# Antibody variants against a DUF5678 protein

A tyrosine on a β-strand, able to offer both an aromatic face and a hydrogen bond, stands out among the helices and loops of this site. It belongs to a DUF5678 domain-containing protein from the TACK group of archaea.

Target sequence: MAVTQDFNWITQRYPELQRKYPSRYIAVKNGKVVASGRDFGKVYDAAVRRVKKDFVTGYILSGEPFVLDTRLQHLHYTV

Starting antibody Fv: VH: QVQLVQSGAEVKKPGASVKVSCKAFGYTFTSIFIHWVRQAPGQGLEWVGWILPYDGKTNYAQKFQGRVTMTRDTSISTAYMELSRLRSDDTAVYYCARQVFMFPFSFIWGQGTMVTVSS VL: DIQMTQSPSSVSASVGDRVTIACRASESISFFLNWYQQRPGKAPQLLIYAASNLQSGVPSRFSGSGSGTDFTLTINSLQPEDFATYYCQQYFNDPLTFGGGTKLEIK

Backbone model:
């Protein structure tokens, strides 16, 4: 349930995330970016160290900000 | 149905370049990473890199930096891999493949393109 | 780079046998591991993703287990169509890397 909320948080804030984290993986827990970077494994490991489990990862596209839609959601999500 | 269709076999001389194409069907081309993987005859699988067709960003294995270029043409849903300064140990089948992390998970390979480099 | 060590390199078995193939990562990859089946002259086909999840259409005699560094593919009650080469592959970090393969041959 918290993971679903964080997935929705990423979706709703995608334009903001594009400005802050273009072309980067992020990890999110409880509406907060807890790790970011260009290397998925490093982001995942940092998130595990910082918040242990039940976080969402995603990849943030570059370019002009837009509202994330269902066609792009499959680029990210994991527990 | 999701499908990746690759260009035909190529025979090249050392020092030449080759450009392999990978045309995507049945999904939104721009939003899914396209990977390139090669396999020398009788050998295992080796990752070459990926391209994200959405913005054209790439990531290449260190071994191929400076010799590989991955591009795409979104108007025809096609990804390309060009390998330059070919040598005999570049002889391999080159595959394109797509992978997504999100449900439903899928991982689909093209049929492969044989590239033979011989003098 | 994360190296994937696969064992054995080949195994000889009979129809009906149970076969176990091992794959070890040089560092933790959590559960981000795929298993592929490759028949001669064909592209690899995904069997197992995320260490233990069967891809759609894959028979239940295939199973995957493990996390971290140690992973296992198990094939129960081998069928004639299972004689192929099997690869593990990590997708935790770039560069993506594969095990050296396990050739499963008929005894």
């Amino acid at each position: 349930m918290a993971v679903t909320q964080d997935f929705n948080w990423i979706t709703q804030r995608y334009p903001e995330l594009q400005r802050k984290y273009p072309s980067r993986y992020i990890a999110v827990k409880n509406g907060k970016v807890v790790a970011s970077g260009r290397d998925f494994g490093k982001v995942y490991d940092a998130a595990v160290r910082r918040v242990k489990k039940d976080f969402v990862t995603g990849y943030i596209l570059s370019g002009e900000p837009f509202v994330l839609d269902t066609r792009l959601q499959h680029l990210h999500y994991t527990v | 149905q999701v499908q990746l269709v690759q260009s035909g076999a190529e025979v090249k001389k050392p020092g030449a370049s080759v450009k392999v194409s990978c045309k995507a069907f049945g999904y939104t081309f721009t939003s899914i990473f396209i990977h390139w993987v090669r396999q020398a005859p009788g050998q295992g699988l080796e990752w070459v890199g990926w391209i994200l067709p959405y913005d054209g960003k790439t990531n290449y294995a260190q071994k191929f930096q400076g010799r590989v270029t991955m591009t795409r043409d979104t108007s025809i849903s096609t990804a390309y891999m060009e390998l330059s300064r070919l040598r005999s140990d570049d002889t391999a089948v080159y595959y394109c493949a797509r992978q997504v992390f999100m449900f439903p998970f899928s991982f689909i390979w093209g049929q492969g393109t044989m590239v033979t480099v011989s003098s | 780079d994360i190296q994937m060590t696969q064992s054995p390199s080949s195994v000889s078995a009979s129809v009906g046998d149970r076969v176990t193939i091992a794959c070890r990562a040089s560092e933790s990859i959590s559960f981000f591991l795929n298993w592929y089946q490759q028949r001669p002259g064909k592209a690899p086909q995904l069997l197992i993703y995320a260490a233990s999840n069967l891809q759609s259409g894959v028979p239940s005699r295939f199973s995957g287990s493990g996390s971290g560094t140690d992973f296992t593919l198990t094939i129960n009650s081998l069928q004639p169509e299972d004689f192929a080469t099997y690869y593990c592959q990590q997708y935790f970090n770039d560069p993506l890397t594969f095990g050296g393969g396990t050739k499963l041959e008929i005894k």

All structures and binding outcomes here come from computational prediction, and none is measured. Binder residues are marked VH or VL and numbered sequentially along each chain. Each variant is built on, and compared with, the best design so far, called the parent sequence.

## Variant 1

Problem: Is predicted binding tighter or looser after VH D55S + VH M102E?

Solution: Looser, so the start remains the parent sequence. CDR-H2 loses a negative charge, while CDR-H3 gains one in place of a hydrophobic side chain. Neither design docks reliably, so contacts cannot explain the result.

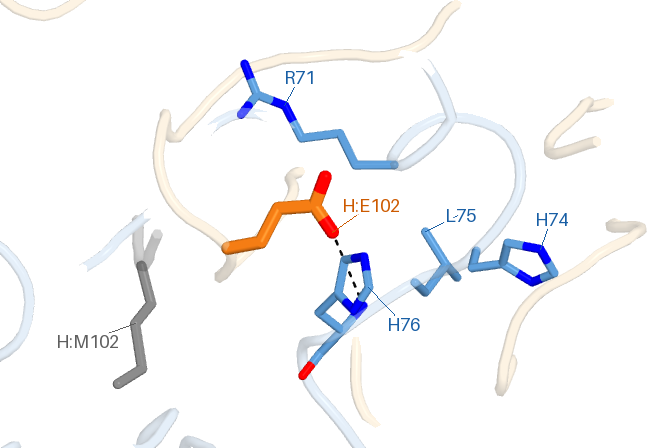
VH M102E near target R71, H74, L75 and H76, with the old binder overlaid on the new pose, the old side chain gray, the new one orange and target residues blue. Dashes in these pictures mark polar contacts in a single prediction; the text goes by what most predictions agree on, which may be fewer bonds.

## Variant 2

Problem: Does VH S31V + VL N93S weaken or strengthen modelled binding?

Solution: It strengthens it greatly, and both changes are kept. A well-defined pose appears, in which VH V31 in CDR-H1 rests against target F66 and VL S93 in CDR-L3 hydrogen-bonds to target D39. Valine plausibly suits the nonpolar ring and serine the carboxylate, but their contributions cannot be separated.

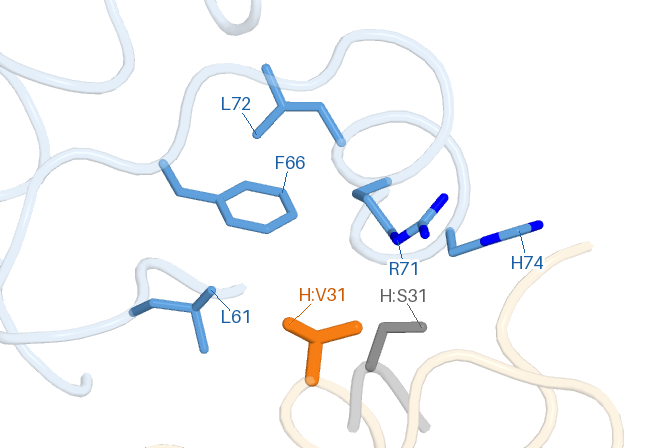
VH S31V near target L61, F66 and H74.

## Variant 3

Problem: Imagine the parent sequence with only VH I32Y + VL F31K changed. How does its predicted affinity compare?

Solution: It is higher, and this becomes the parent sequence. VH I32 has no lasting partner, whereas the longer tyrosine reaches target H74, packing against it and forming a hydrogen bond. In CDR-L1, lysine gives up the contact of VL F31 with target V79. Elsewhere, VH L52 picks up target L61 and VH F103 picks up target Y77, so the gain may be spread across several loops.

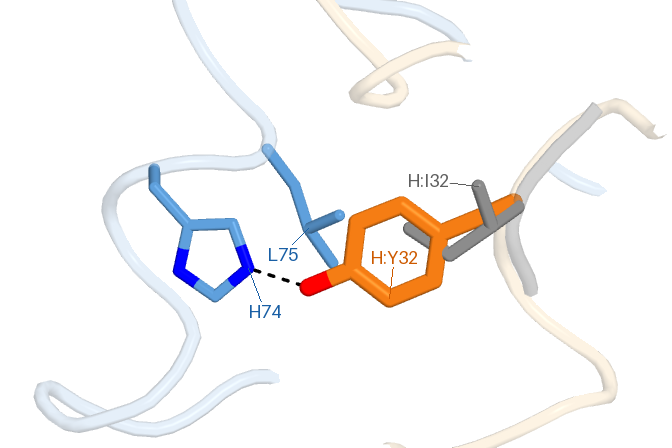
VH I32Y beside target H74 and L75.

## Variant 4

Problem: Would VL F92E + VL D94K be preferred over the parent sequence for engaging the target?

Solution: No, the parent sequence is predicted to bind far better. Its VL F92 lies against target G41, Y44 and D45 on a helix, with a backbone hydrogen bond to that glycine, while VL D94 only grazes target D39. The variant cannot be placed reliably. Swapping a ring for an acid beside target D45 is a plausible cause, though the lysine may contribute.

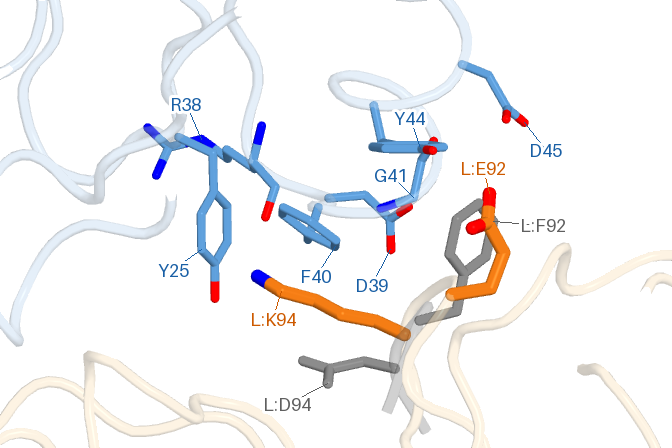
VL F92E + VL D94K overlaid on the earlier pose, near target D39, G41, Y44 and D45.

## Variant 5

Problem: Is binding expected to be tighter or looser after VH F101P + VL S30D?

Solution: Much looser. In the parent sequence, VH F101 in CDR-H3 contacts target Y59 and L75, and VL S30 packs against and hydrogen-bonds to target Y44. Proline removes an aromatic ring, and aspartate brings charge toward a helix bearing target D45. With no dependable pose for the variant, either could be responsible.

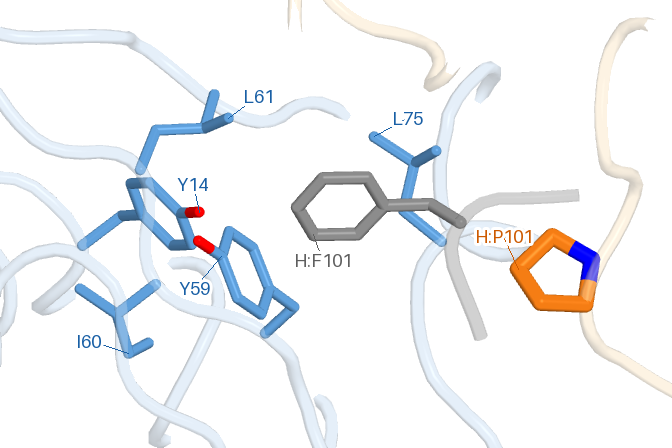
VH F101P overlaid on the earlier pose, near target Y59, L61 and L75.

## Variant 6

Problem: Does VH K57N + VH F101L weaken or strengthen predicted binding?

Solution: Neither; it is about steady, and the parent sequence stays. Asparagine only brushes target S23, where VH K57 packs. Leucine likewise lightens the contacts with target Y59 and L75, and VH F103 lets go of target Y77. These particular contacts appear dispensable.

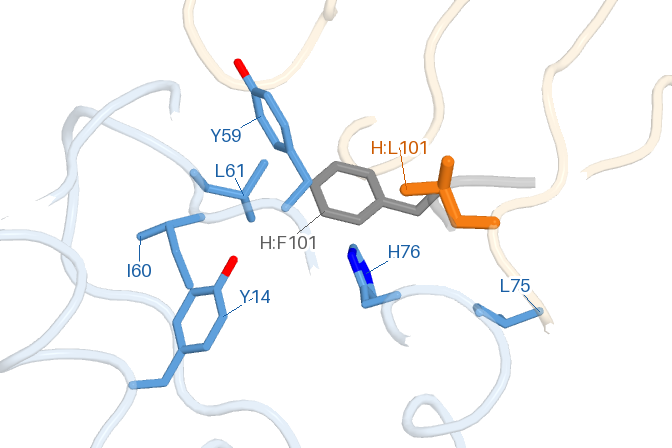
VH F101L among target Y59, L61, L75 and H76.

## Variant 7

Problem: Suppose a variant differs from the parent sequence only by VH F33M + VL S30L. How does its computed affinity compare?

Solution: It is far lower. The changes replace the VH F33 ring that meets target Y59 and the small VL S30 hydroxyl that meets target Y44, and no reliable pose remains. Flexible methionine may substitute poorly for a flat ring, or leucine may crowd the helix.

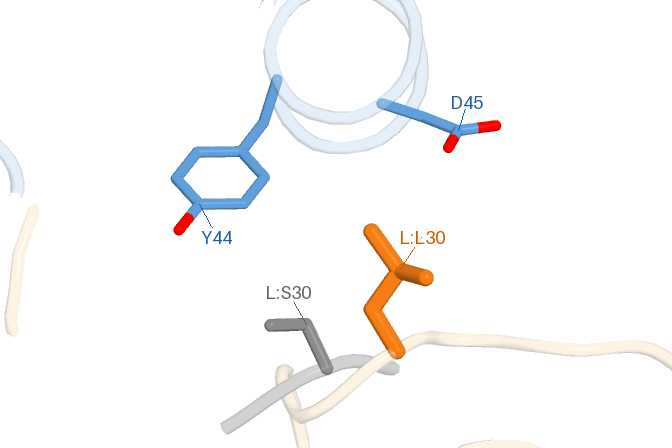
VL S30L beside target Y44 and D45.

## Variant 8

Problem: Would the predictions prefer VH L52Y + VH F103L over the parent sequence?

Solution: No, they favor the parent sequence by a wide margin. VH L52 spans target Y59 and L61, but tyrosine keeps only the latter. Leucine loses the hold of VH F103 on target Y77. Neighboring contacts go too, including VH Y54 with target L61 and VH M102 with target L75, suggesting that altered side-chain sizes disturb a closely fitted patch.

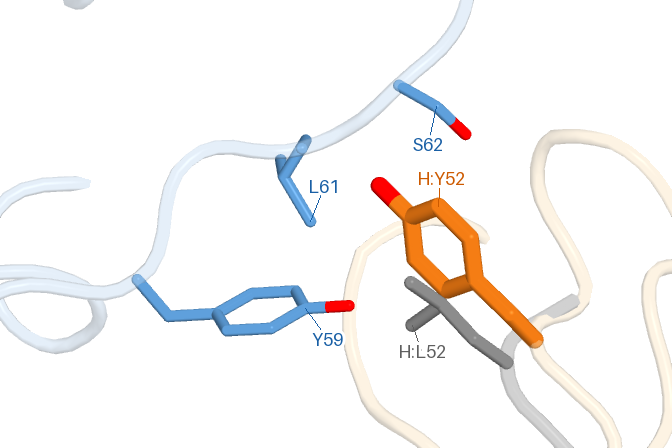
VH L52Y near target Y59, L61 and S62.

## Variant 9

Problem: Is modelled binding tighter or looser after VH Y54F + VH F101I?

Solution: Neither, really, so the changes are not kept. Lacking the hydroxyl, VH F54 loses its contact and hydrogen bond with target E64 but still covers target L61, S62 and F66. VH I101 keeps target L75 and releases target Y59. Meanwhile, VL S30 and VL F92 leave target Y44 as CDR-L3 gains contacts with target D39 and K42. The VH Y54 hydroxyl seems optional, though these gains may mask a cost.

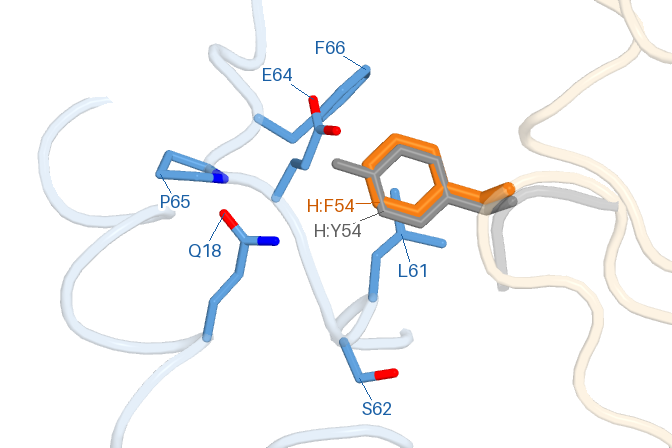
VH Y54F near target L61, S62, E64 and F66.

## Variant 10

Problem: Is VH V100S + VL F92Y expected to weaken or strengthen binding?

Solution: Strengthen it, and both changes enter the parent sequence. VL Y92 keeps the backbone bond to target G41, trades packing against target Y44 for K42, and adds a hydrogen bond to target D45. Nearby, the VL D94 backbone bonds to target D39, although VL S30 leaves target Y44. VH V100 merely skims target H74, and serine has no steady partner. A hydroxyl meeting a carboxylate is an appealing explanation, but neither change is tested alone.

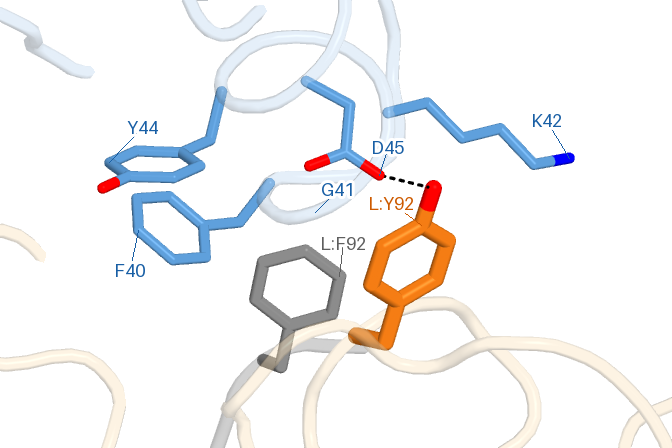
VL F92Y beside target G41, K42, Y44 and D45.

## Variant 11

Problem: Picture the parent sequence carrying VH F33V + VL Y92R. How does its predicted affinity compare?

Solution: It is much lower. Two rings disappear, one from target Y59 and one from target G41, K42 and D45, and the binder has no clear placement. Arginine could in principle pair with target D45, so the result suggests that aromatic shape matters at one or both positions.

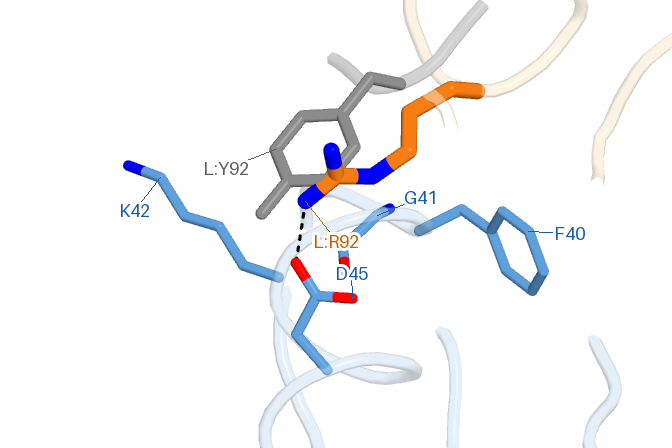
VL Y92R near target G41, K42 and D45.

## Variant 12

Problem: Would VH F101P + VL D94E be preferred over the parent sequence?

Solution: No; neither is predicted to bind appreciably better, and the parent sequence stays. Proline retains target Y59 while giving up target L61 and L75. Glutamate preserves the backbone bond to target D39 and no longer holds its charge close to it. Since proline is tolerated here, VL S30D becomes the likelier cause in variant 5, although the backgrounds differ.

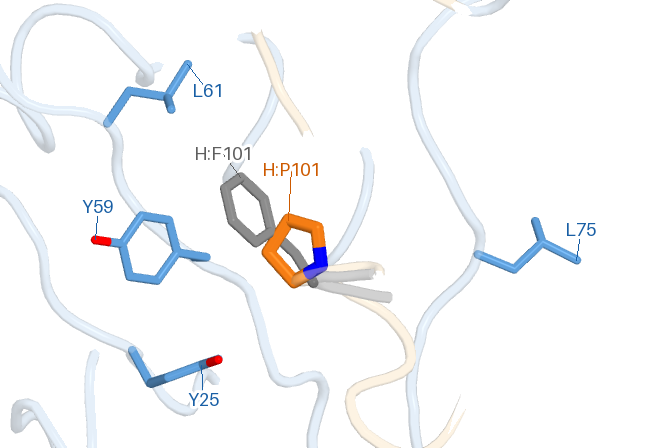
VH F101P among target Y25, Y59, L61 and L75.

## Variant 13

Problem: Is computed binding tighter or looser after VH K57N + VH M102F?

Solution: About the same, so neither change carries forward. VH M102 lies along target H74 through Y77. Phenylalanine keeps target H76 but otherwise meets target F7, T57, G58 and L68, apparently exchanging one packing surface for another. VH position 57 is marginal with either side chain.

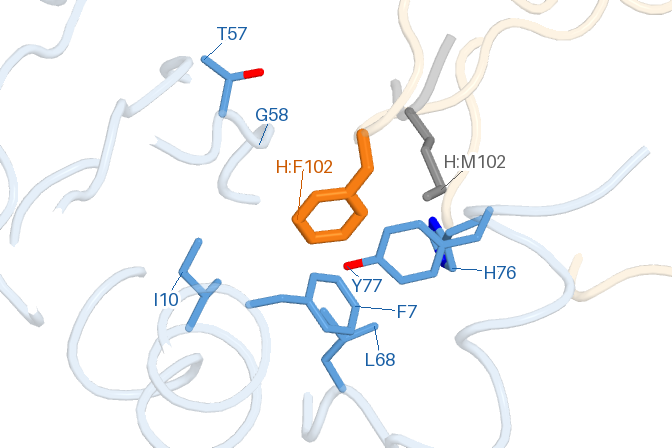
VH M102F among target F7, T57, G58, L68 and H76.

## Variant 14

Problem: Does VH D55G + VL F32Y weaken or strengthen predicted binding?

Solution: It weakens it sharply. Glycine removes the hydrogen bond from VH D55 to target S62 and may loosen CDR-H2, where VH Y54 also loses that serine. VL F32 lies against target F40, G41 and Y44; tyrosine gains hydrogen bonds to target D45 but abandons target F40. Either loss could outweigh the new bonds.

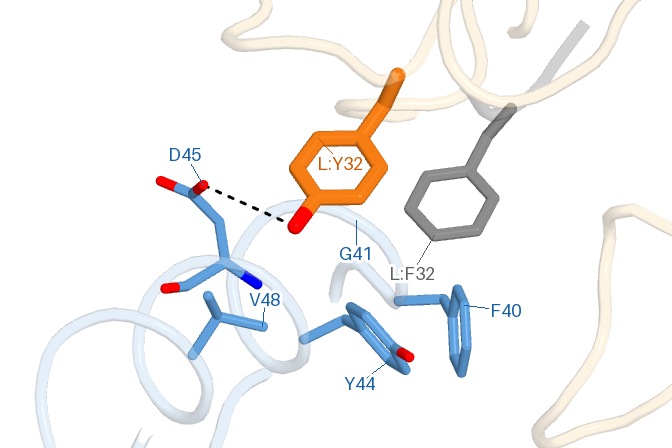
VL F32Y beside target F40, G41, Y44 and D45.

## Variant 15

Problem: Imagine changing only VH D55T + VL S93H. How does expected affinity compare with that of the parent sequence?

Solution: It is far lower. Threonine replaces the carboxylate bonded to target S62, and bulky histidine replaces the serine tucked against target D39. No trustworthy pose shows which matters. Both variants that alter VH D55 fare badly, hinting at a role for it, but each carries a second change.

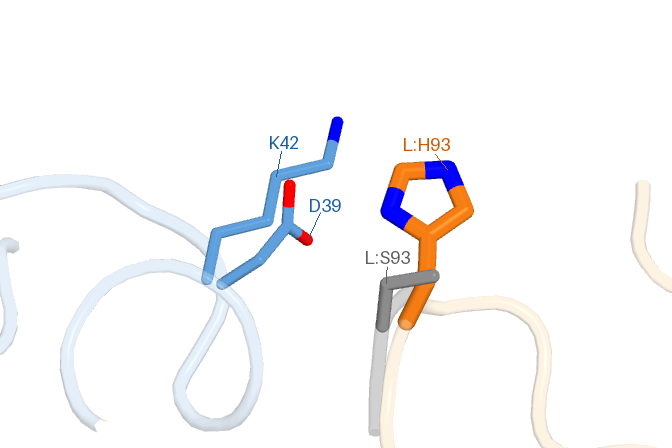
VL S93H near target D39 and K42.

## Variant 16

Problem: Would VH F101P + VL S93D be preferred over the parent sequence for engaging the target?

Solution: No, the parent sequence is modelled to bind better. Proline again keeps only target Y59. VL D93 touches target D39 and K42, placing two negative charges close together, and VL Y92 loses target K42. Because variant 12 tolerates proline on the same parent sequence, repulsion from the aspartate is the likelier cause.

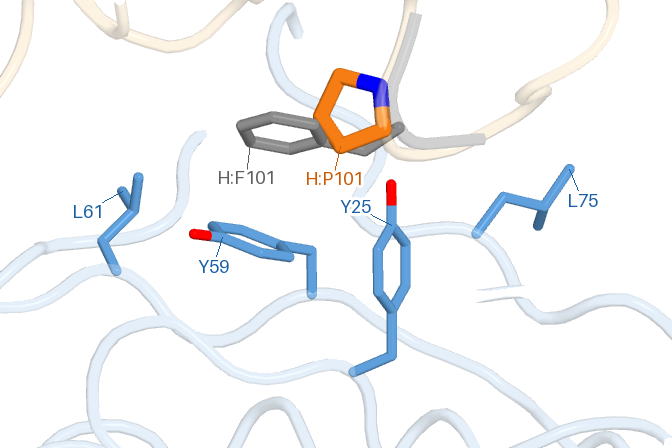
VH F101P near target Y25, Y59, L61 and L75.

## Variant 17

Problem: Is predicted binding tighter or looser after VH Y32N + VH Y54A?

Solution: Looser. The shorter asparagine loses the hydrogen bond to target H74, and alanine keeps target L61 but loses target S62, E64 and F66. The binder shifts, bringing VH T30 onto target F66 and VH F33 onto target Y25, but the new contacts apparently fail to replace the two tyrosines.

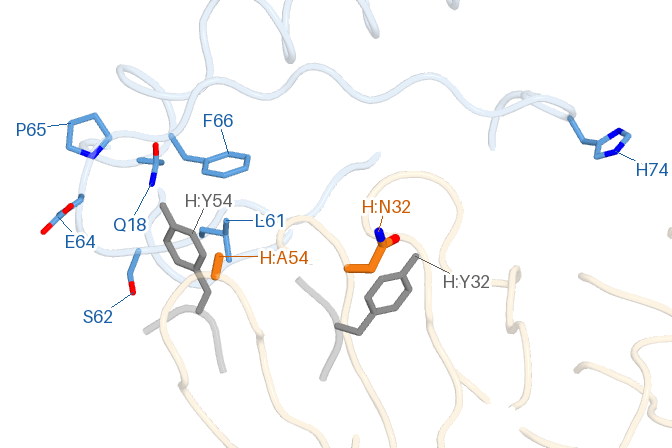
VH Y32N + VH Y54A near target L61, S62, E64, F66 and H74.

## The final design and what the target favors

Variant 10 ranks best, with predicted binding far better than the start. It carries VH S31V + VH I32Y + VH V100S and VL F31K + VL F92Y + VL N93S.

Final sequence: VH: QVQLVQSGAEVKKPGASVKVSCKAFGYTFTVYFIHWVRQAPGQGLEWVGWILPYDGKTNYAQKFQGRVTMTRDTSISTAYMELSRLRSDDTAVYYCARQSFMFPFSFIWGQGTMVTVSS VL: DIQMTQSPSSVSASVGDRVTIACRASESISKFLNWYQQRPGKAPQLLIYAASNLQSGVPSRFSGSGSGTDFTLTINSLQPEDFATYYCQQYYSDPLTFGGGTKLEIK

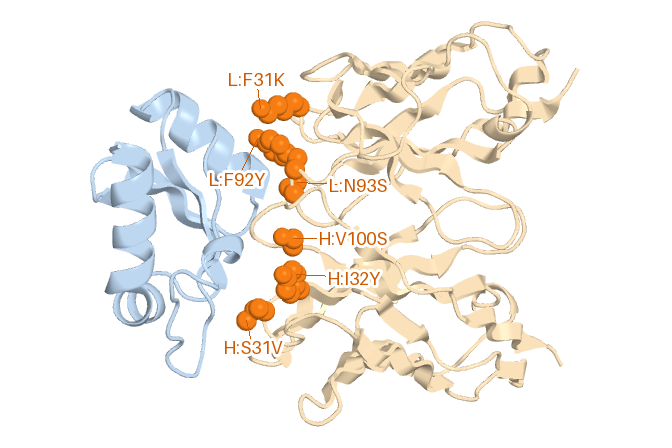
The final complex, with the target pale blue, the binder pale orange and side chains that differ from the start as orange spheres.

The predictions favor a largely hydrophobic VH surface around target Y59, L61 and F66, built from valine at VH 31, aromatic rings at VH 33 and 54, and leucine at VH 52. Hydrogen bonds from VH Y32 to target H74 and from VH D55 to target S62 complement it. CDR-H3 is more forgiving: VH 101 accepts several nonpolar side chains, and VH 102 takes methionine or phenylalanine.

Along the helix from target F40 to D45, they favor phenylalanine at VL 32, tyrosine at VL 92 and a small, neutral serine at VL 93 beside target D39.

Because the changes come in pairs, the cautions are inferences. The predictions disfavor charge at VL 92, acid or bulk at VL 30 and 93, tyrosine at VH 52 or VL 32, and the loss of VH D55 or of the rings at VH 32, 33 and 54.